# A minibinder against coenzyme PQQ synthesis D

A tyrosine on one of the target's strands sits in the middle of this site, offering its backbone to a binder strand and its ring to the binder's helices. The target is coenzyme PQQ synthesis D from Cytophagales, and the binder is a 90-residue miniprotein. Every structure here is a model, and every verdict on binding is computed rather than measured.

Target sequence: MKYQLTSEQISSKVAGETVILNHNKGAYYGLDEVGVLIWDTLEQGPQTIEALCEVVTNEYEVDPGDCQSDIDALLQELISEGLVETIQ

Starting binder: SHMKKYDTKFFIRFMANKYGSEEKAKKFLKELPEIFKKADEKEKRSYKKLLFSQMREVFGFPPPSEEEVDEVTDKEVLNLVNFMREIMKQ

This is the structural model for those sequences.
């Protein structure tokens, strides 16, 4: 299973943070450092959760099991807001 | 949580209060790209500080430091203006 960005949002950098607008929700979003890393990786194309976890564990000293659980929770939030979708 | 969600109506009201009306805020943001591109470096820095301070304030954070403002690129300003204009359309 891979995750990719949906096509209905725009984003901007604000002093190292990323802000995202979803036109369909009447909402905008701010991402912290880990969220930005995930977002920037997804901008490169579809990613597995394993690939996303690898990017995070390469940058931060975190337990891989805790990382996968944390990133899964973020991906589900992004999906529920219509910012990310699954393929295959 | 690594993501926070904000209501676009709050941003629109914030900008309307800052500029006197929603229409005046929209006009400022519409005209700003051309004004910014023609501005000298001192004026550009003032616009960088203004816009990033407004975004920080709407999130409830202190204004950016002088070092943070110095790191803002012209492209980031123009992209942020476009982002703000898109929120104002909501």
């Amino acid at each position: 299973m891979k995750y990719q960005l949906t096509s209905e949002q725009i984003s901007s950098k604000v002093a190292g943070e990323t802000v995202i607008l979803n036109h369909n929700k009447g909402a905008y979003y701010g991402l912290d450092e880990v969220g930005v890393l995930i977002w920037d990786t997804l901008e490169q194309g579809p990613q597995t959760i394993e690939a996303l976890c690898e990017v995070v564990t390469n940058e931060y000293e975190v337990d891989p099991g805790d990382c996968q659980s944390d990133i899964d929770a973020l991906l589900q939030e992004l999906i529920s807001e219509g910012l990310v979708e699954t393929i295959q | 949580s690594h993501m926070k969600k904000y209501d676009t109506k709050f941003f629109i009201r914030f900008m309307a209060n800052k500029y006197g009306s929603e229409e005046k805020a929209k006009k400022f943001l519409k005209e700003l790209p051309e004004i910014f591109k023609k501005a000298d470096e001192k004026e550009k820095r003032s616009y960088k500080k203004l816009l990033f301070s407004q975004m920080r304030e709407v999130f409830g954070f202190p204004p950016p430091s002088e070092e943070e403002v110095d790191e803002v690129t012209d492209k980031e300003v123009l992209n942020l203006v476009n982002f703000m204009r898109e929120i104002m359309k909501q």

The tyrosine is target Y28. The binder's short strand pairs with target Y28 and G30, while the residues leading into it reach target D32, D70 and E77. Binder helices 3 and 5 cover a largely nonpolar surface that includes target I10, V14, V19 and L21. Each round mutates the incumbent, the best design so far, and is judged against it.

## Around target Y28 and V14

Round 1 makes V58→A in binder helix 3, and the variant ranks better. Valine only grazes target Y28, and alanine does the same, so the contacts do not explain the gain. Alanine generally suits a helix better than a β-branched residue does, which may help here. A58 is carried forward.

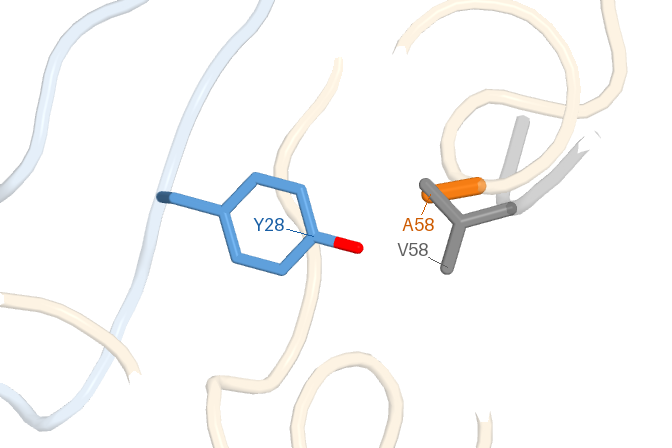
Binder V58→A beside target Y28, with the old side chain in gray, the new one in orange and the target in blue. Only one of the repeated predictions is pictured each time, with dashes for its possible hydrogen bonds; the text goes by what most predictions agree on, which may be fewer bonds.

In round 2, E76→D in binder helix 5 is predicted to bind more weakly. Glutamate lies against target K13 and V14 and hydrogen-bonds to the backbone of A15, whereas aspartate keeps only the V14 contact. The charge is unchanged, so a carboxylate held one methylene closer to the helix may be poorly placed for this surface. E76 stays.

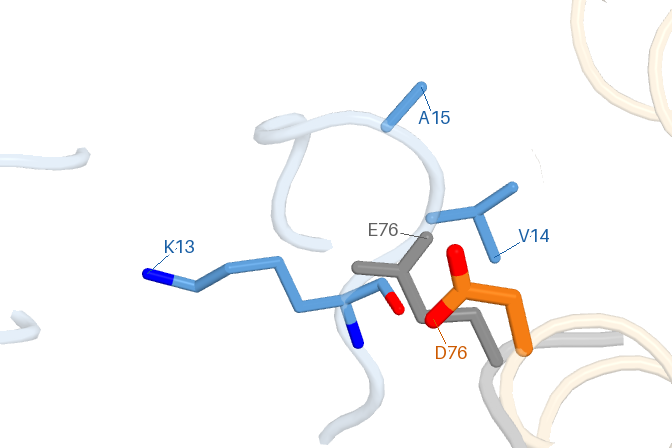
Binder E76→D with target K13, V14 and A15.

Round 3 puts D7→Q in the binder's strand and leaves the ranking about where it was. Both side chains merely brush target G26 and Y28, so removing the charge seems to alter little that the target meets. The incumbent keeps D7.

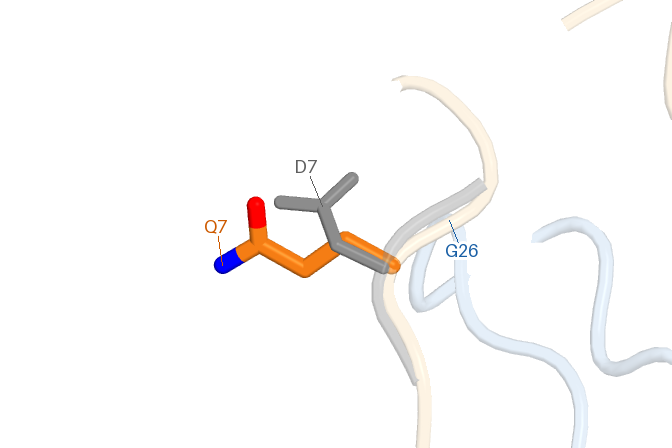
Binder D7→Q next to target G26.

F59→M, in binder helix 3, is predicted to be tolerated in round 4, with no clear change in rank. The phenylalanine ring rests on target V19, Y28, Y29 and G30, while methionine retains V19 and Y28. Nearby packing shifts: binder Y6 picks up target Y29, and binder M55 trades target V19 for Y28. These adjustments may offset the missing ring. The mutation is not adopted in this round.

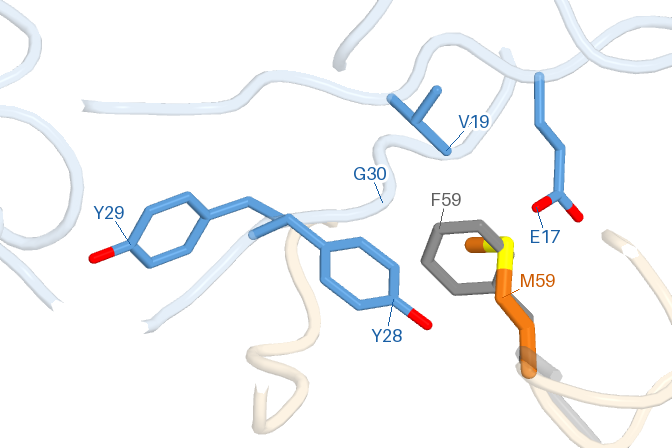
Binder F59→M among target E17, V19, Y28, Y29 and G30.

## The binder's two ends and the target's A15 loop

Round 5 combines H2→K/F83→N, and the result ranks far worse. In the binder's opening loop, H2 hydrogen-bonds to target D32 and D70 and sits against V34 and L74. Lysine keeps only the backbone pairing and packing with D32, despite the acidic surroundings. In helix 5, binder F83 spreads across target I10, S11, S12, V19, I20 and L21, and asparagine replaces all of that with a hydrogen bond to S12. Either loss could be costly, and the pair does not separate them. Neither mutation is kept.

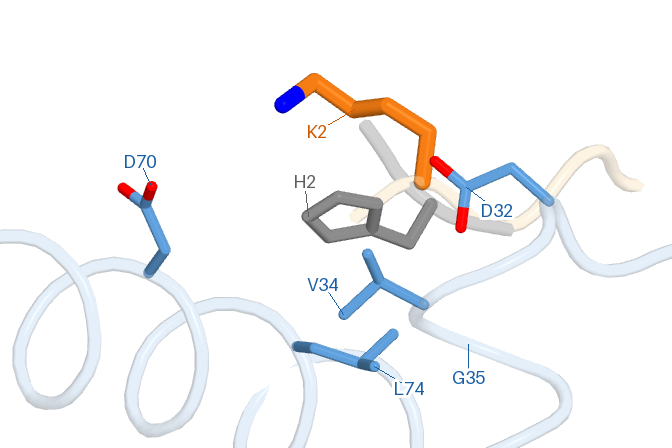
Binder H2→K with target D32, V34, G35, D70 and L74.

With E68→K in helix 4, the binder of round 6 is predicted to bind more tightly. The original glutamate lies close to another negative charge, target E17. Lysine removes that pairing and hydrogen-bonds to the backbone of target A15, in a loop that binder E71 now also contacts. Relief of repulsion and the new bond plausibly both contribute. This variant becomes the incumbent.

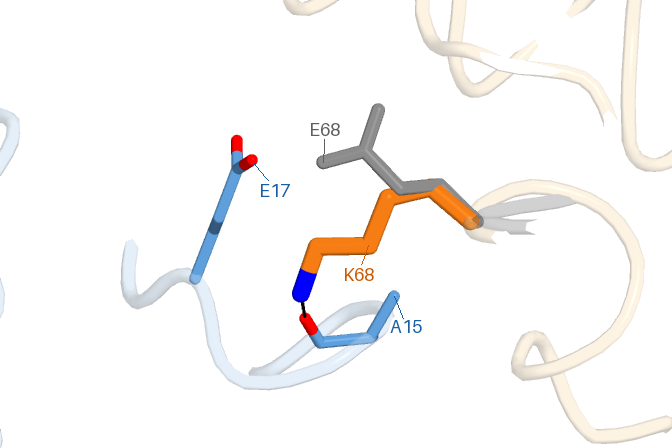
Binder E68→K near target A15 and E17.

Round 7, H2→Y/L80→W, is predicted to be damaging. Tyrosine preserves the backbone pairing and packing of binder H2 but loses its side-chain hydrogen bonds to target D32 and D70. In helix 5, tryptophan extends the leucine's contact with target V14 to V19, while binder E71 loses target A15. The missing hydrogen bonds are a reasonable suspect, although the bulky indole could also be responsible. The incumbent stands.

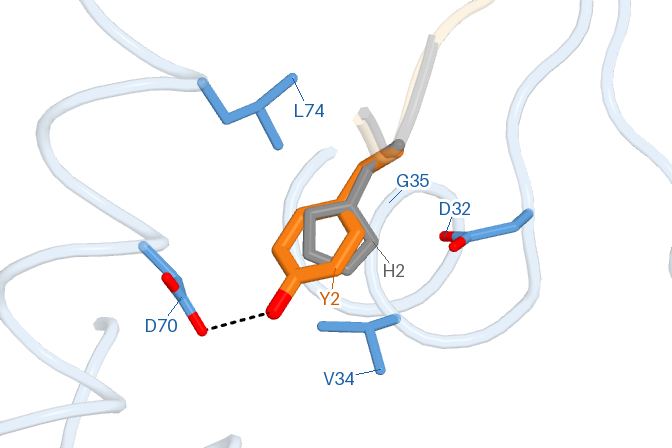
Binder H2→Y against target D32, V34, G35, D70 and L74.

Round 8 changes binder helix 5 with F83→M/I87→F and ranks far worse. Methionine reaches the same target residues as F83, and the new phenylalanine at 87 adds target V19 to the isoleucine's L21 and Y28. The contacts alone do not account for so large a fall. A flexible chain may fill the space at 83 less well, or a ring at 87 may crowd its neighbors. Both mutations are dropped.

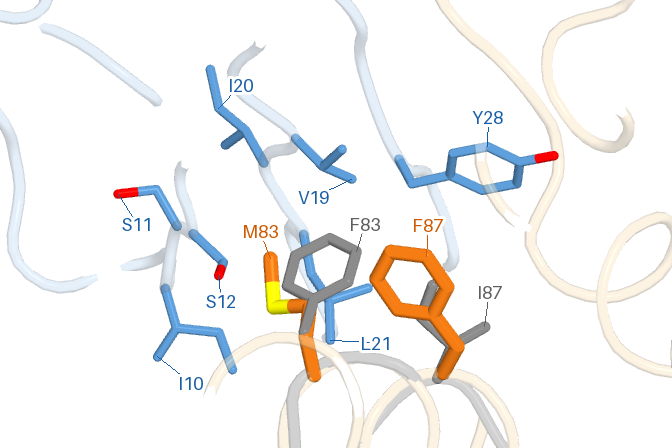
Binder F83→M/I87→F over target I10 to S12, V19 to L21, and Y28.

## The target strands around G26 and V19

In round 9, D7→H makes no appreciable difference to the ranking. Like aspartate and glutamine, histidine has only glancing contact with target G26 and Y28. Acid, amide and imidazole all fare alike, which suggests that this binder side chain plays little part in recognition. D7 remains.

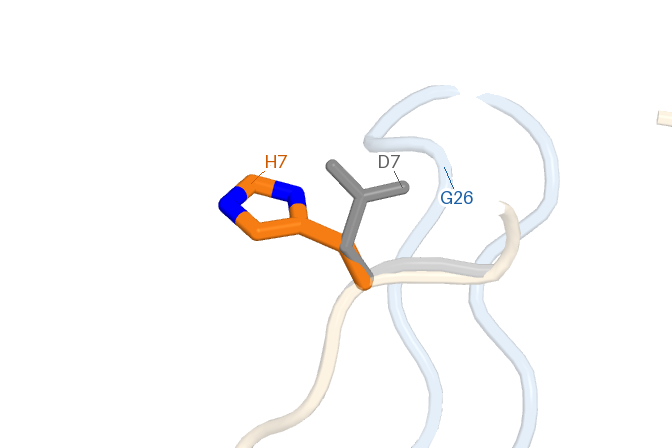
Binder D7→H beside target G26.

The pair F10→D/F59→M is predicted to be advantageous in round 10. Binder F10, in helix 1, only skims target Y28, and aspartate has no lasting target contact. M59 again holds target V19 and Y28 while giving up Y29 and G30, so no new contact explains the improvement. F59→M alone is neutral in round 4, which hints at a role for D10, but the incumbent has since gained K68 and the mutations may act together. Both are carried forward.

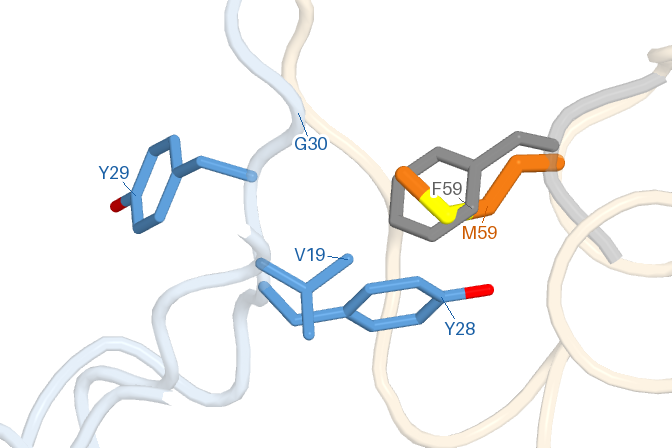
Binder F59→M with target V19, Y28, Y29 and G30.

Round 11 brings T8→I/F83→L, which ranks level with the incumbent. At the start of binder helix 1, isoleucine loses the threonine hydroxyl's bond to the backbone of target G26, but keeps the main-chain bond and the packing against G26 and A27. Leucine covers the same patch as F83 except for target I20. A branched nonpolar residue therefore appears adequate at 83, at least alongside I8. The incumbent is unchanged.

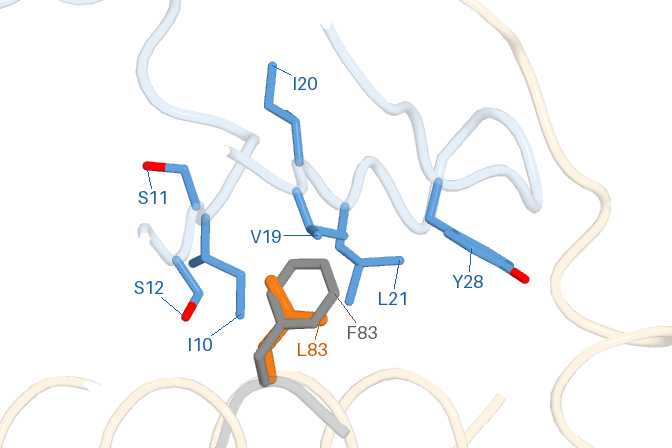
Binder F83→L facing target I10 to S12, V19 to L21, and Y28.

## The acidic flanks at target E17 and E77

K68→A, in round 12, is predicted to weaken binding. Alanine cannot make the lysine's hydrogen bond and scarcely reaches target A15. Binder R56 also loses its salt bridge to target E17, and binder F52 leaves target A15 and E17, although other binder residues pick up V14 and E17. Alanine avoids charge repulsion too, so the result suggests that lysine does more than replace an acid, perhaps by steadying the target loop. K68 is retained.

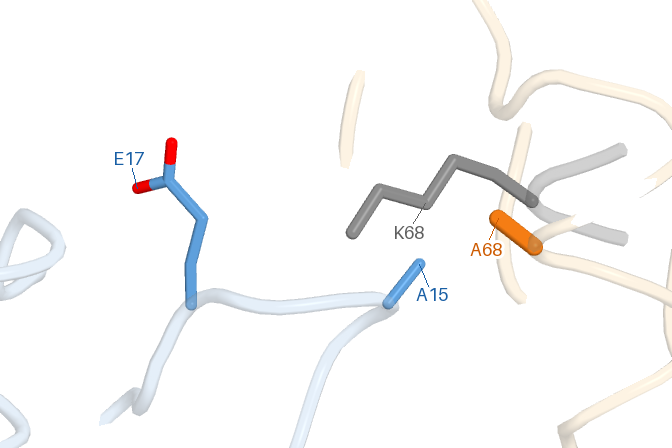
Binder K68→A with target A15 and E17.

Round 13 introduces M3→L/T8→V, a pair predicted to be tolerated without any clear gain. In the binder's strand, leucine meets the same target residues as methionine: Y29, L31, E77 and L78. Valine mimics the shape of threonine and keeps its main-chain bond and packing, but lacks the hydroxyl that bonds to target G26. Together with round 11, this suggests that the hydroxyl is dispensable. Neither mutation enters the incumbent.

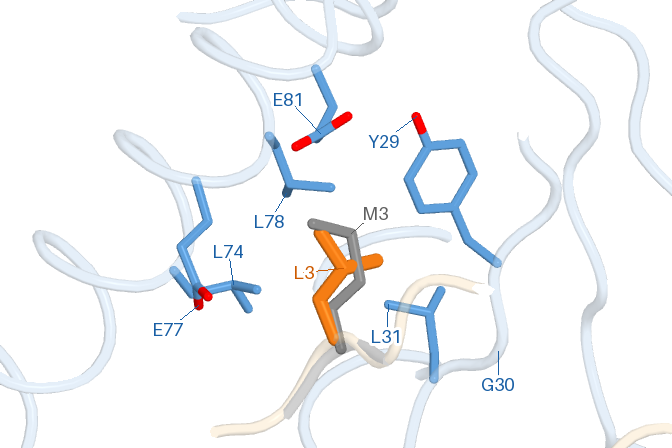
Binder M3→L among target Y29, L31, L74, E77, L78 and E81.

In round 14, R56→N in binder helix 3 ranks worse. Arginine forms a salt bridge with target E17, whereas the shorter, neutral asparagine only brushes V14. Binder F52 again loses target A15 and E17, and binder E71 loses target A15. As in round 12, removing a long, positive side chain seems to loosen the contacts around this acidic edge. R56 stays.

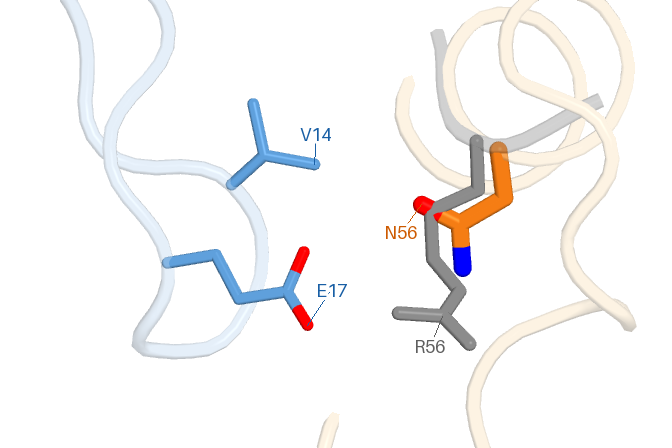
Binder R56→N near target V14 and E17.

## The face of binder helix 5

Round 15 pairs E76→S/L80→F and ranks about the same as the incumbent. Serine gives up the glutamate's bond to target A15 and makes only faint contact with S12, K13 and V14. Phenylalanine at 80 keeps target V14 and adds V19. The added packing may compensate at 76, or a neutral serine may simply be less troublesome than the aspartate of round 2, but neither mutation is tested alone. E76 and L80 remain.

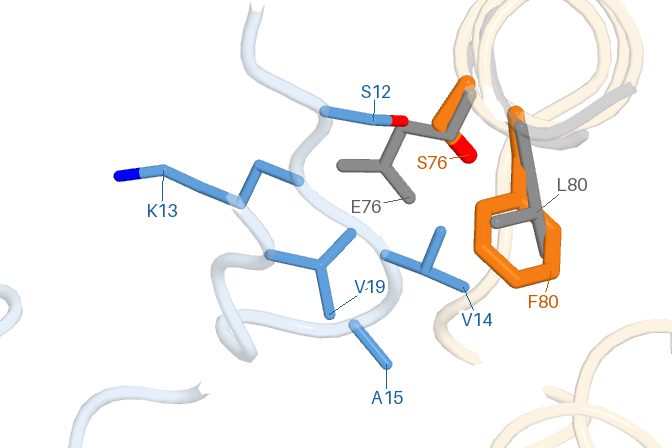
Binder E76→S/L80→F with target S12, K13, V14, A15 and V19.

Round 16 makes F83→P, and the variant is predicted to bind far more weakly. Of the broad patch beneath the phenylalanine, proline reaches only target I10 and S12, and binder M59 loses target V19 as well. Proline also lacks the backbone NH that a helix uses for hydrogen bonding, so the damage probably combines lost packing with strain in helix 5. F83 is kept.

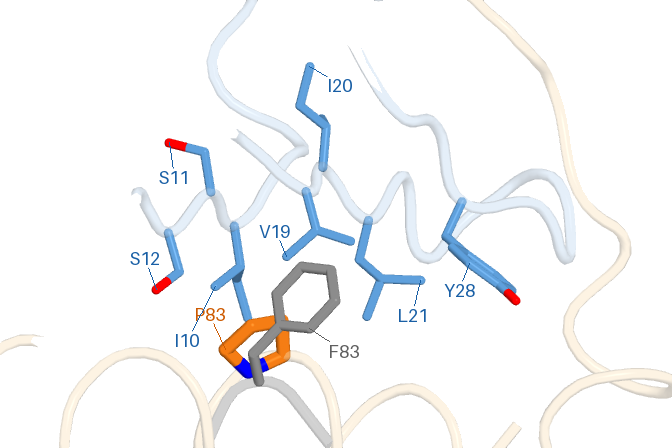
Binder F83→P over target I10 to S12, V19 to L21, and Y28.

## The whole interface

The best design is the incumbent from round 10, carrying F10→D/V58→A/F59→M/E68→K. It ranks far better than the start, and its interface is predicted with confidence.

Final binder: SHMKKYDTKDFIRFMANKYGSEEKAKKFLKELPEIFKKADEKEKRSYKKLLFSQMREAMGFPPPSEEKVDEVTDKEVLNLVNFMREIMKQ

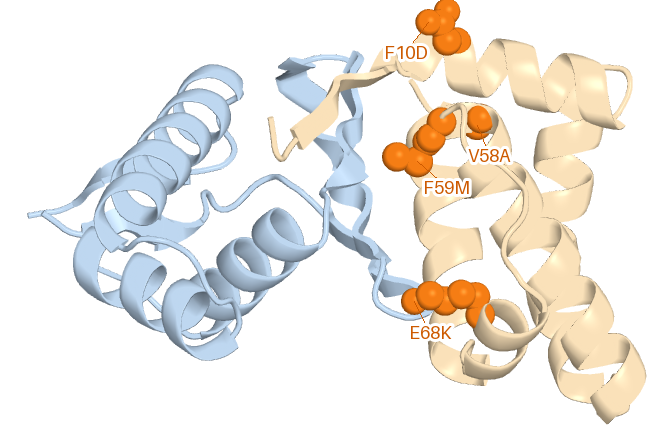
The final complex, with the target in pale blue, the binder in pale orange and the side chains that differ from the start as orange spheres.

The predictions favor a binder that pairs its backbone with target G26, Y28, G30 and D32, here through binder positions 8, 6, 4 and 2. Histidine is the best-supported choice at 2, where it bonds to target D32 and D70, though its replacements appear only in pairs. Binder position 3 accepts methionine or leucine, 8 accepts β-branched residues, and 7 is permissive.

Over the target's nonpolar sheet, the models favor phenylalanine or leucine at binder 83, alongside isoleucine at 87, and accept methionine or phenylalanine at 59. Nearby, alanine is preferred to valine at 58. Around target A15 and E17, they favor long, positive side chains at binder 56 and 68, with glutamate preferred to aspartate at 76. The choices to avoid are an acid at 68, short neutral residues at 56 or 68, proline at 83, and the combinations H2→K/F83→N, H2→Y/L80→W and F83→M/I87→F.